A glycine sits partway along a helix of the target, a SnoaL-like domain-containing protein from Oomycota. Having no side chain, it leaves a hollow among leucines and glutamates, and a helical minibinder lies across it.

Target sequence: MADVAAIINLVNKFALSYSLEDGDKSVKTLLSLFTEDASFFEELVGGNCTGKSEIEAALQELVQLKFLADTRHLPSGHVVELLDAENASVSSHTTVFWKCAPVMVVTWTDVVVKRDGQWKFQKRAADAVQKNLEIIGEMQLRGKKQYAHKDEA

Starting binder: SEEAETESALYVLLTAIFKGDGDLEDAAEKYGPKWDSFSDEQKKRIIKEARKLAKKIEKKVDE

Structure prediction before any mutation:
Amino acid sequence: MADVAAIINLVNKFALSYSLEDGDKSVKTLLSLFTEDASFFEELVGGNCTGKSEIEAALQELVQLKFLADTRHLPSGHVVELLDAENASVSSHTTVFWKCAPVMVVTWTDVVVKRDGQWKFQKRAADAVQKNLEIIGEMQLRGKKQYAHKDEA
Amino acid sequence: SEEAETESALYVLLTAIFKGDGDLEDAAEKYGPKWDSFSDEQKKRIIKEARKLAKKIEKKVDE
């Protein structure tokens, strides 16, 4: 029971940080949720990342996109399967909102491991199973315009 | 399915267009093995669809 709650909390910590709105702080928080040799797959990061160095580089690239700061990631429907005392799998959905509009639904498939009393992602893979490409494109285009003027200064 | 894979490719290509990447085929190749599974004709068609969708979105945003 305590392990299931802790694993759900791990998934929630990721979702709360994945807007990347705090830049480097968000990246540090997200990295702390992974094992050193973890794999991470998300379509925007260009495929599969292996190890914290690759995950960090991908997350820093996403920080530069800027439009994610206005997103909120709402996980739900968690199914946790405890394989043993230190290994589990988790499946869940995340609904992604941009400025209160739903823009995609992501299915996350995770392998989690307990290290030094803490659950961490050993594998975390996204499948954006439902996308509103017109709203996603609007989000991306408006984000670029907003931050382009800031960077010129 | 082919429909789902096409949608994922459009998502990656649309992102590359609005990011300002000049070589869409190069950006799509970084998407990985699902892009490689398309024929040359399918790839050309998907790139054309992505550009068309981007123009539609740009027009909508300018309204």
């Amino acid at each position: 029971m305590a392990d299931v709650a802790a694993i759900i909390n791990l998934v929630n910590k990721f979702a709360l940080s994945y807007s990347l709105e705090d830049g480097d702080k968000s990246v540090k928080t997200l990295l702390s949720l992974f094992t050193e040799d973890a794999s991470f797959f998300e379509e925007l990061v260009g495929g599969n990342c292996t190890g914290k160095s690759e995950i960090e580089a991908a997350l820093q690239e996403l920080v530069q996109l800027k439009f994610l700061a206005d997103t909120r990631h709402l996980p739900s429907g968690h199914v946790v399967e405890l394989l043993d005392a230190e290994n589990a799998s988790v499946s869940s959905h995340t609904t992604v909102f941009w400025k209160c509009a739903p823009v995609m639904v992501v299915t996350w498939t995770d392998v989690v491991v307990k290290r030094d009393g803490q659950w961490k992602f050993q594998k975390r893979a996204a499948d954006a199973v439902q996308k509103n490409l017109e709203i996603i494109g609007e989000m991306q285009l408006r984000g670029k315009k907003q931050y382009a003027h800031k960077d010129e200064a | 399915s082919e429909e789902a894979e096409t949608e994922s490719a459009l998502y990656v290509l649309l992102t590359a267009i609005f990011k300002g990447d000049g070589d869409l085929e190069d950006a799509a190749e970084k998407y990985g093995p699902k892009w490689d599974s398309f024929s040359d004709e399918q790839k050309k068609r998907i790139i054309k669809e992505a550009r068309k969708l981007a123009k539609k979105i740009e027009k909508k945003v300018d309204e």

That glycine is the target's Gly137. The binder approaches it with helices 1 and 4, and helix 1 also reaches neighboring target strands and loops. All structures and binding effects here come from prediction, not measurement. Each mutant is built on the baseline, the best design so far, and compared with it.

## Positions 12 and 57

Is V12I/I57V predicted to enhance binding? Yes, and it becomes the baseline. Binder position 12, in helix 1, only brushes target Glu43 with either side chain. In helix 4, Val57 still rests on target Gly137 and Glu138 but gives up the isoleucine's contact with Glu134. A smaller residue may sit more comfortably here, though either mutation could be responsible.

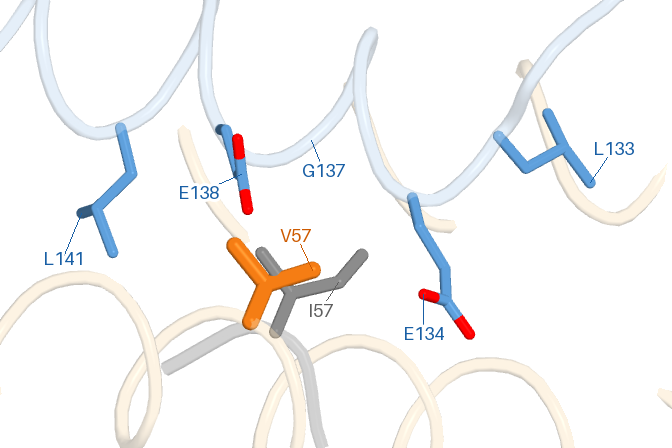
I57V near target Glu134, Gly137 and Glu138, with the old side chain gray, the new one orange and target residues blue. In every panel, a dashed line is a polar contact in that particular model; the discussion ignores those that don't recur across predictions.

## Positions 18 and 61

Does F18Y/V61A show higher predicted affinity than the baseline? No, much lower. Binder Tyr18 reaches target Phe67 but loses the phenylalanine's contact with Gly137 and its backbone hydrogen bond to Lys144. Binder Val61 nestles against target Glu138, Leu141, Arg142 and Lys145, whereas alanine only grazes Leu141. Both losses plausibly matter.

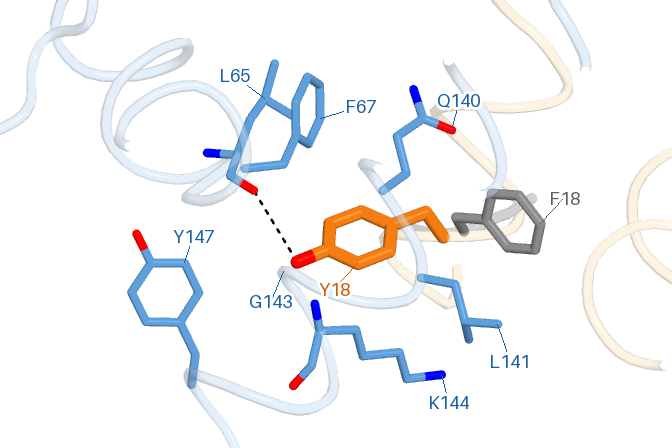
F18Y among target Phe67, Gln140, Leu141 and Lys144.

## Positions 14 and 31

Is predicted binding stronger or weaker with L14Q/Y31R? Far weaker, and the binder finds no reliable placement. Its Leu14 lies against target Gly137, while its Tyr31, in helix 2, skims Glu43 and Gly46. Burying a polar glutamine against glycine may be the costlier change, since that surface offers no side chain for hydrogen bonding.

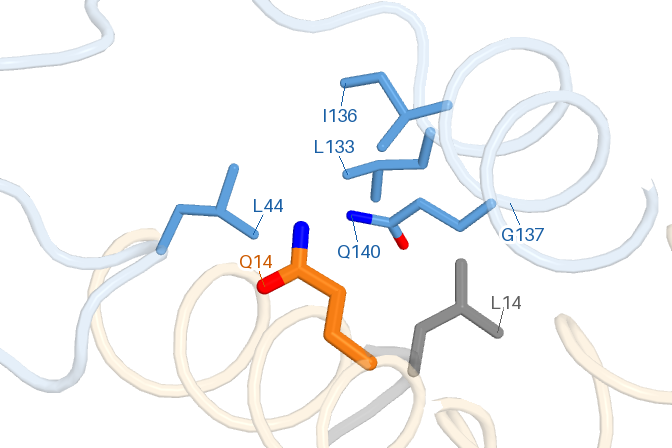
L14Q near target Leu133, Ile136 and Gly137.

## Positions 30, 31 and 57

Does K30E/Y31F/V57Y improve modelled binding? No, it reduces it sharply, leaving no trustworthy complex. Binder Val57 faces target Gly137, where a tyrosine ring could hold the helices apart. K30E also puts a negative charge near target Glu61, while Y31F removes a peripheral hydroxyl. Crowding and repulsion are both candidates.

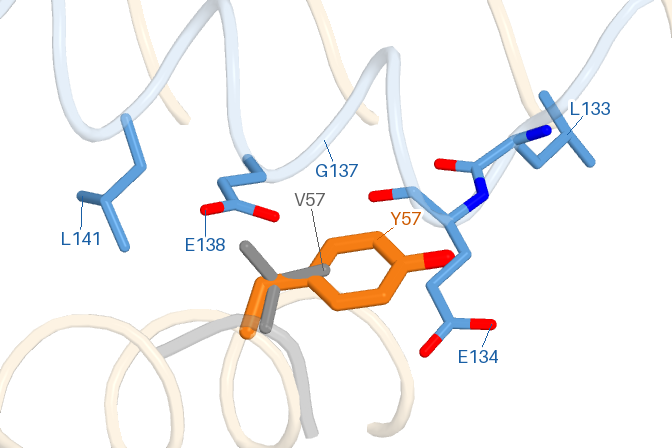
V57Y facing target Gly137, Glu138 and Leu141.

## Positions 7 and 31

Is E7D/Y31H expected to raise affinity over the baseline? No, the two are comparable. The binder's shorter Asp7 loses the salt bridge to target Lys131, while its His31 settles against Gly46. Binder Ser8 also loses a hydrogen bond to Lys131, and Phe18 its packing on Gln140. The salt bridge appears dispensable, unless the new contact compensates.

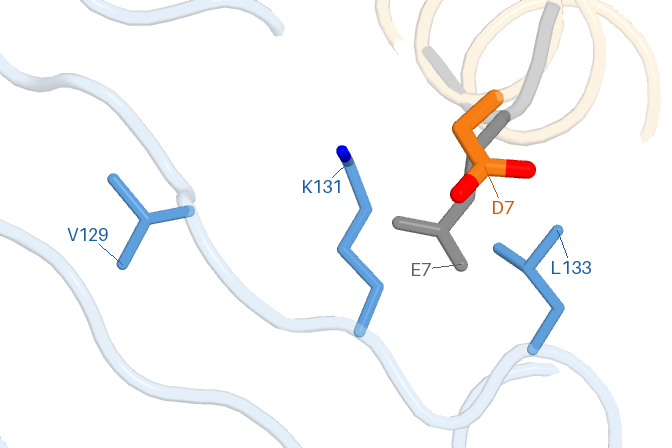
E7D beside target Lys131 and Leu133.

## Positions 7, 31 and 62

Stronger or weaker: how is E7D/Y31K/D62N predicted to bind? Neither; about equally. This time binder Asp7 keeps the bridge to target Lys131, although Ser8 again loses its bond there. Binder Lys31 hydrogen-bonds to the backbone of target Leu44 and lies along Val45 and Gly46, but Asn62 gives up the bridge to Lys145. These exposed polar contacts seem to trade off at little cost.

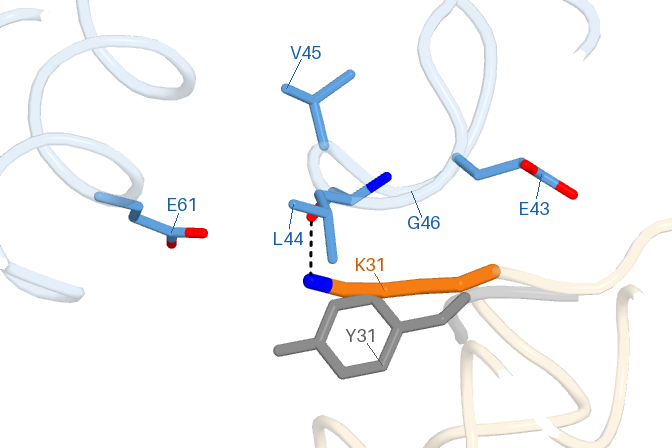
Y31K beside target Leu44, Val45 and Gly46.

## Positions 18 and 49

Does F18I/E49Q enhance predicted binding? Yes, and both mutations are carried forward. Binder Ile18 keeps the phenylalanine's contacts with target Gly137, Gln140 and Leu141, and the backbone bond to Lys144. Binder position 49, in helix 4, has no lasting target contact before or after. Isoleucine may fit more snugly, or losing a negative charge may help, but the contacts do not explain the gain.

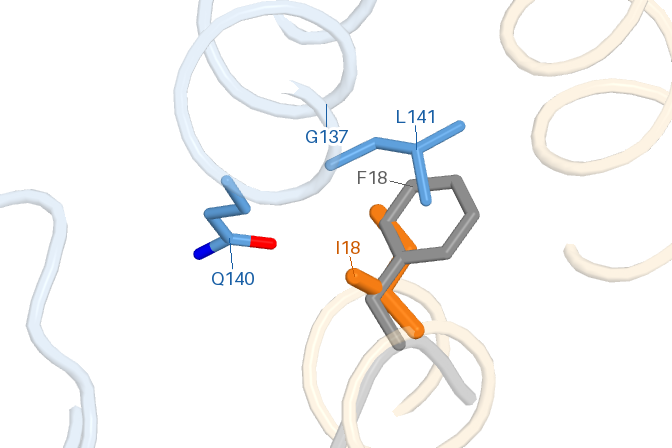
F18I against target Gly137, Gln140 and Leu141.

## Positions 15 and 20

Does T15I/G20T have greater computed affinity than the baseline? No, it is greatly diminished. Binder Thr15 touches target Leu44 and both packs against and hydrogen-bonds to Gln140. Isoleucine, lacking a hydroxyl, retains only the packing on Gln140. Binder position 20 stays at the fringe of target Lys144, but replacing glycine may strain its loop.

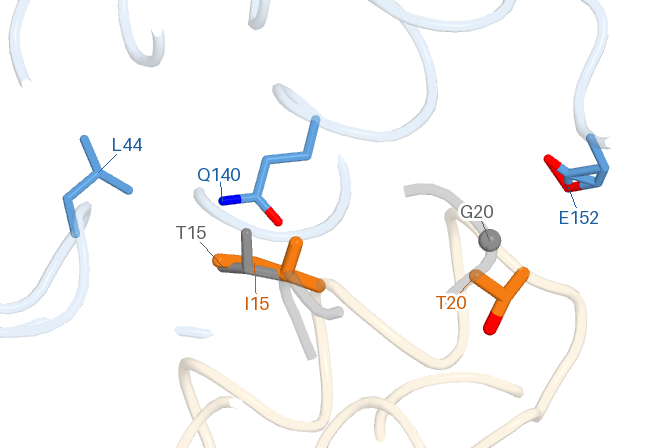
T15I and G20T, with target Leu44, Gln140 and Glu152.

## Positions 8 and 15

Which word fits the modelled binding of S8Y/T15Q, stronger or weaker? Weaker. Binder Tyr8 keeps serine's hydrogen bond to target Glu43 and adds packing, but Gln15 hardly meets Gln140 and leaves Leu44. Between them, binder Tyr11 slips off target Leu44 and Met104, suggesting that the larger side chains unseat helix 1.

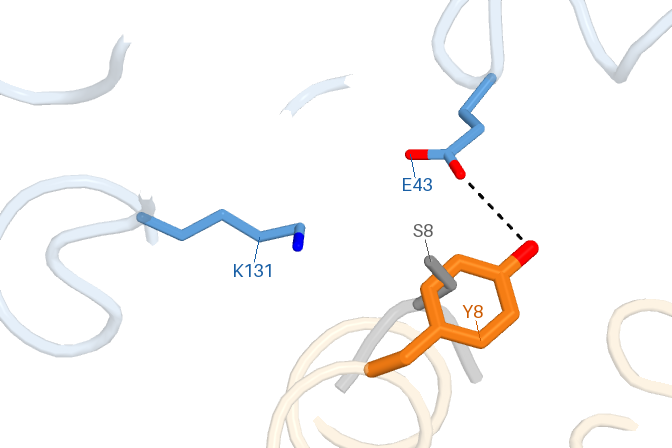
S8Y near target Glu43 and Lys131.

## Positions 10 and 19

Is L10I/K19P predicted to improve binding? No, binding falls steeply and no convincing arrangement emerges. Binder Leu10 starts out against target Leu133, and Lys19 against Leu65. Proline cannot donate a backbone hydrogen bond and may distort the end of helix 1, although isoleucine's different branching could also contribute.

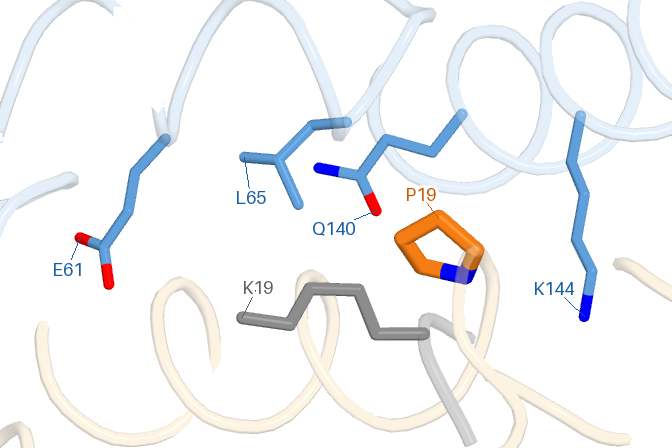
K19P near target Glu61, Leu65 and Lys144.

## Positions 20 and 60

Does G20P/K60E surpass the baseline in expected affinity? No, it falls far short, with no dependable bound position. Binder Lys60, in helix 4, forms a salt bridge with target Glu138, which a glutamate would probably repel. Proline also restricts the binder's loop at position 20, so the cause remains uncertain.

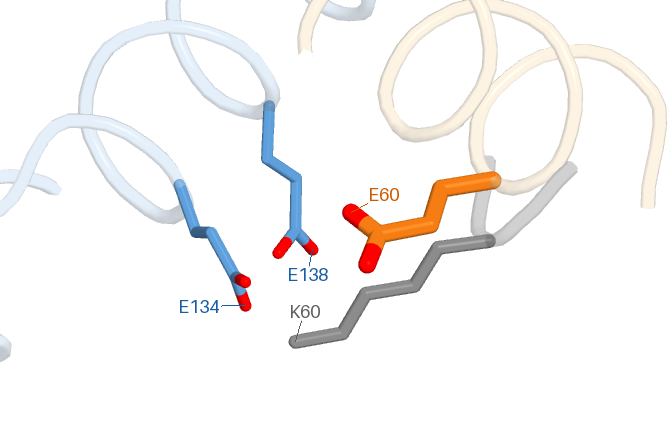
K60E, laid onto the baseline's pose, near target Glu134 and Glu138.

## Positions 15 and 53

Should we predict stronger or weaker binding for T15S/L53K? Weaker. Binder Ser15 preserves the hydrogen bond to target Gln140 but loses the packing on it and on Leu44, so threonine's methyl group may matter too. In helix 4, Lys53 keeps leucine's contact with target Leu133 but loses Glu134, despite their opposite charges. Binder Leu14 also leaves Gly137.

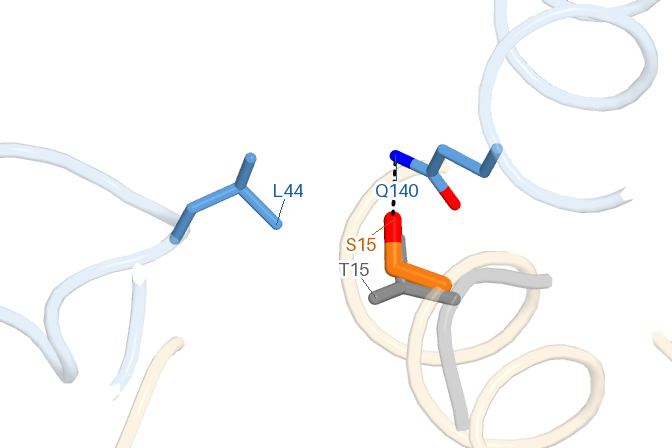
T15S between target Leu44 and Gln140.

## Positions 12 and 18

Does I12V/I18F, which restores two starting residues, enhance computed binding? No, it reduces it. Binder Val12 still just brushes target Glu43, and Phe18 meets the same target residues as isoleucine. The contacts offer no explanation, but the comparison suggests that at least one of these isoleucines helps.

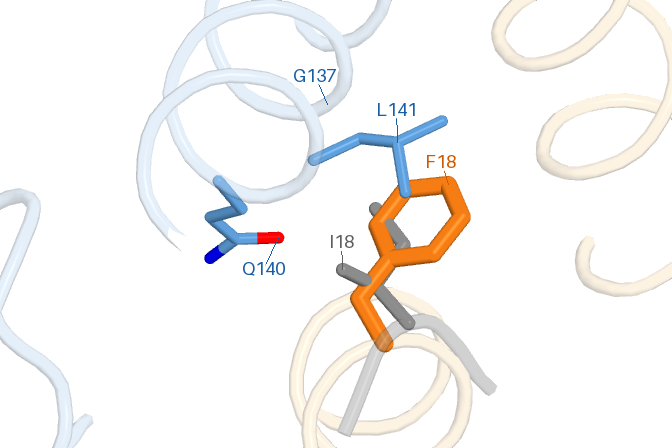
I18F against target Gly137, Gln140 and Leu141.

## Positions 7, 18 and 57

Is affinity predicted to rise with E7A/I18L/V57I? No, it is diminished. Binder Ala7 cannot bridge to target Lys131, Leu18 loses Gln140 and Leu141, and Ile57 trades Leu141 for Glu134. Binder Tyr11, Leu14 and Thr15 shed contacts as well. Leucine and isoleucine are isomers, so shape may count for more than hydrophobicity alone, though no mutation is isolated.

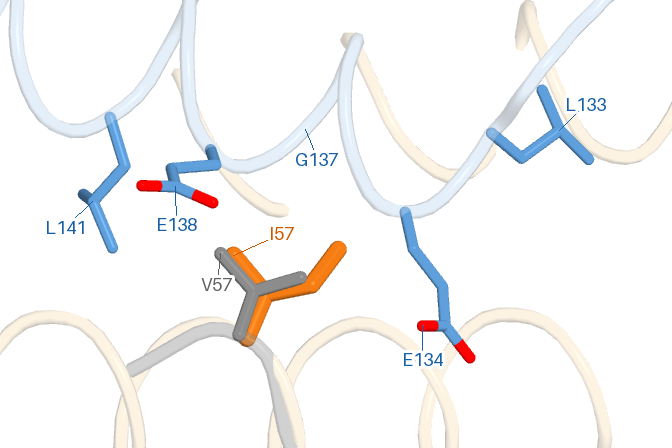
V57I near target Glu134, Gly137, Glu138 and Leu141.

## Positions 14, 58 and 61

Is the expected binding of L14V/E58D/V61T stronger or weaker? Neither; it is about level. Binder Val14 falls short of target Gly137, while Asp58 still touches Leu141. Binder Thr61, shaped like valine, keeps its packing on target Glu138, Leu141 and Arg142 and hydrogen-bonds to Lys145. Helix 1 gains contacts with target Phe67 and Ala128, perhaps offsetting the losses.

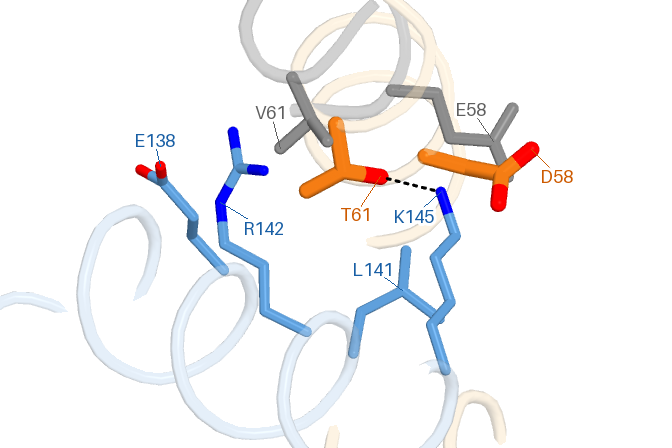
V61T and E58D beside target Glu138, Leu141, Arg142 and Lys145.

## Positions 10, 15 and 61

Does L10F/T15N/V61D strengthen predicted binding? No, it weakens it severely, and the complex has no credible geometry. In the binder, Phe10 adds bulk by target Leu133, Asn15 replaces the threonine that fits between Leu44 and Gln140, and Asp61 brings a charge up to Leu141 and Glu138. Any of these could be disruptive.

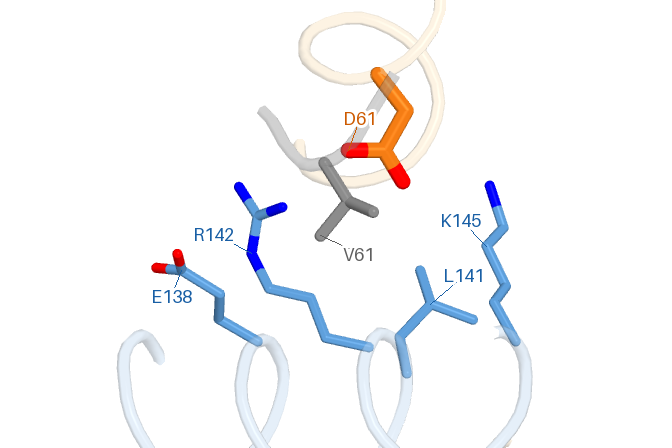
V61D, laid onto the baseline's pose, near target Glu138, Leu141, Arg142 and Lys145.

## Positions 7, 60 and 62

Does E7S/K60V/D62N show enhanced modelled affinity over the baseline? Yes, and it becomes the new baseline. Binder Ser7 and Asn62 replace salt bridges with hydrogen bonds to target Lys131 and Lys145, while Val60 abandons the bridge to Glu138. Binder Tyr11 gains target Ala128, and Thr15 and Ile18 gain Phe67, though Leu14 leaves Gly137 and Thr15 leaves Leu44. Helix 1 may settle better, but a similar shift brought no gain in L14V/E58D/V61T, so the reason is unclear.

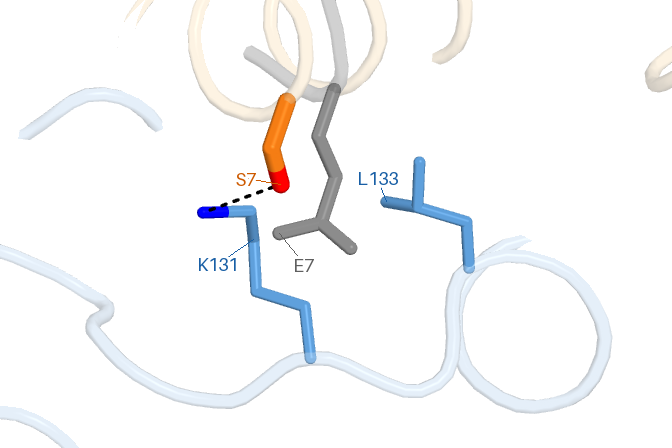
E7S beside target Lys131 and Leu133.

## What this target wants

The best design overall carries E7S/V12I/F18I/E49Q/I57V/K60V/D62N and is predicted to bind far better than the start.

Final binder: SEEAETSSALYILLTAIIKGDGDLEDAAEKYGPKWDSFSDEQKKRIIKQARKLAKKVEKVVNE

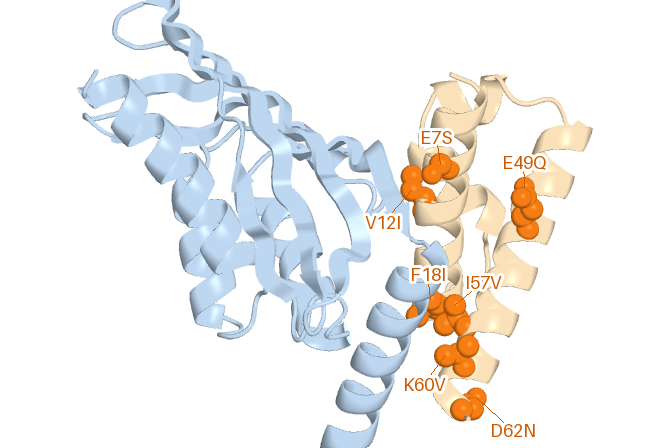
The final complex, with the target pale blue, the binder pale orange and side chains that differ from the start as orange spheres.

The predictions favor compact hydrophobic side chains along the target helix around Gly137 and Leu141: binder Ile18, Val57 and Val61, with threonine apparently tolerated at 61. Binder Leu14 and Leu53 cover target Leu133. Binder Tyr11, never mutated, spreads across target Leu44, Met104, Ala128, Leu133 and Ile136. At binder position 15, threonine supplies both packing and a hydrogen bond to target Gln140, and every mutant replacing it fares worse.

At the rim, the predictions favor small neutral polar residues, with binder Ser7, Ser8 and Asn62 bonding to target Lys131, Glu43 and Lys145. The salt bridges at binder positions 7, 60 and 62 appear optional.

The changes to avoid in the binder are tyrosine at 18 or 57, glutamine at 14, alanine or aspartate at 61, a negative charge facing target Glu138, proline at 19, and replacement of Gly20. Each comes with other mutations, so these cautions are inferences from predicted binding.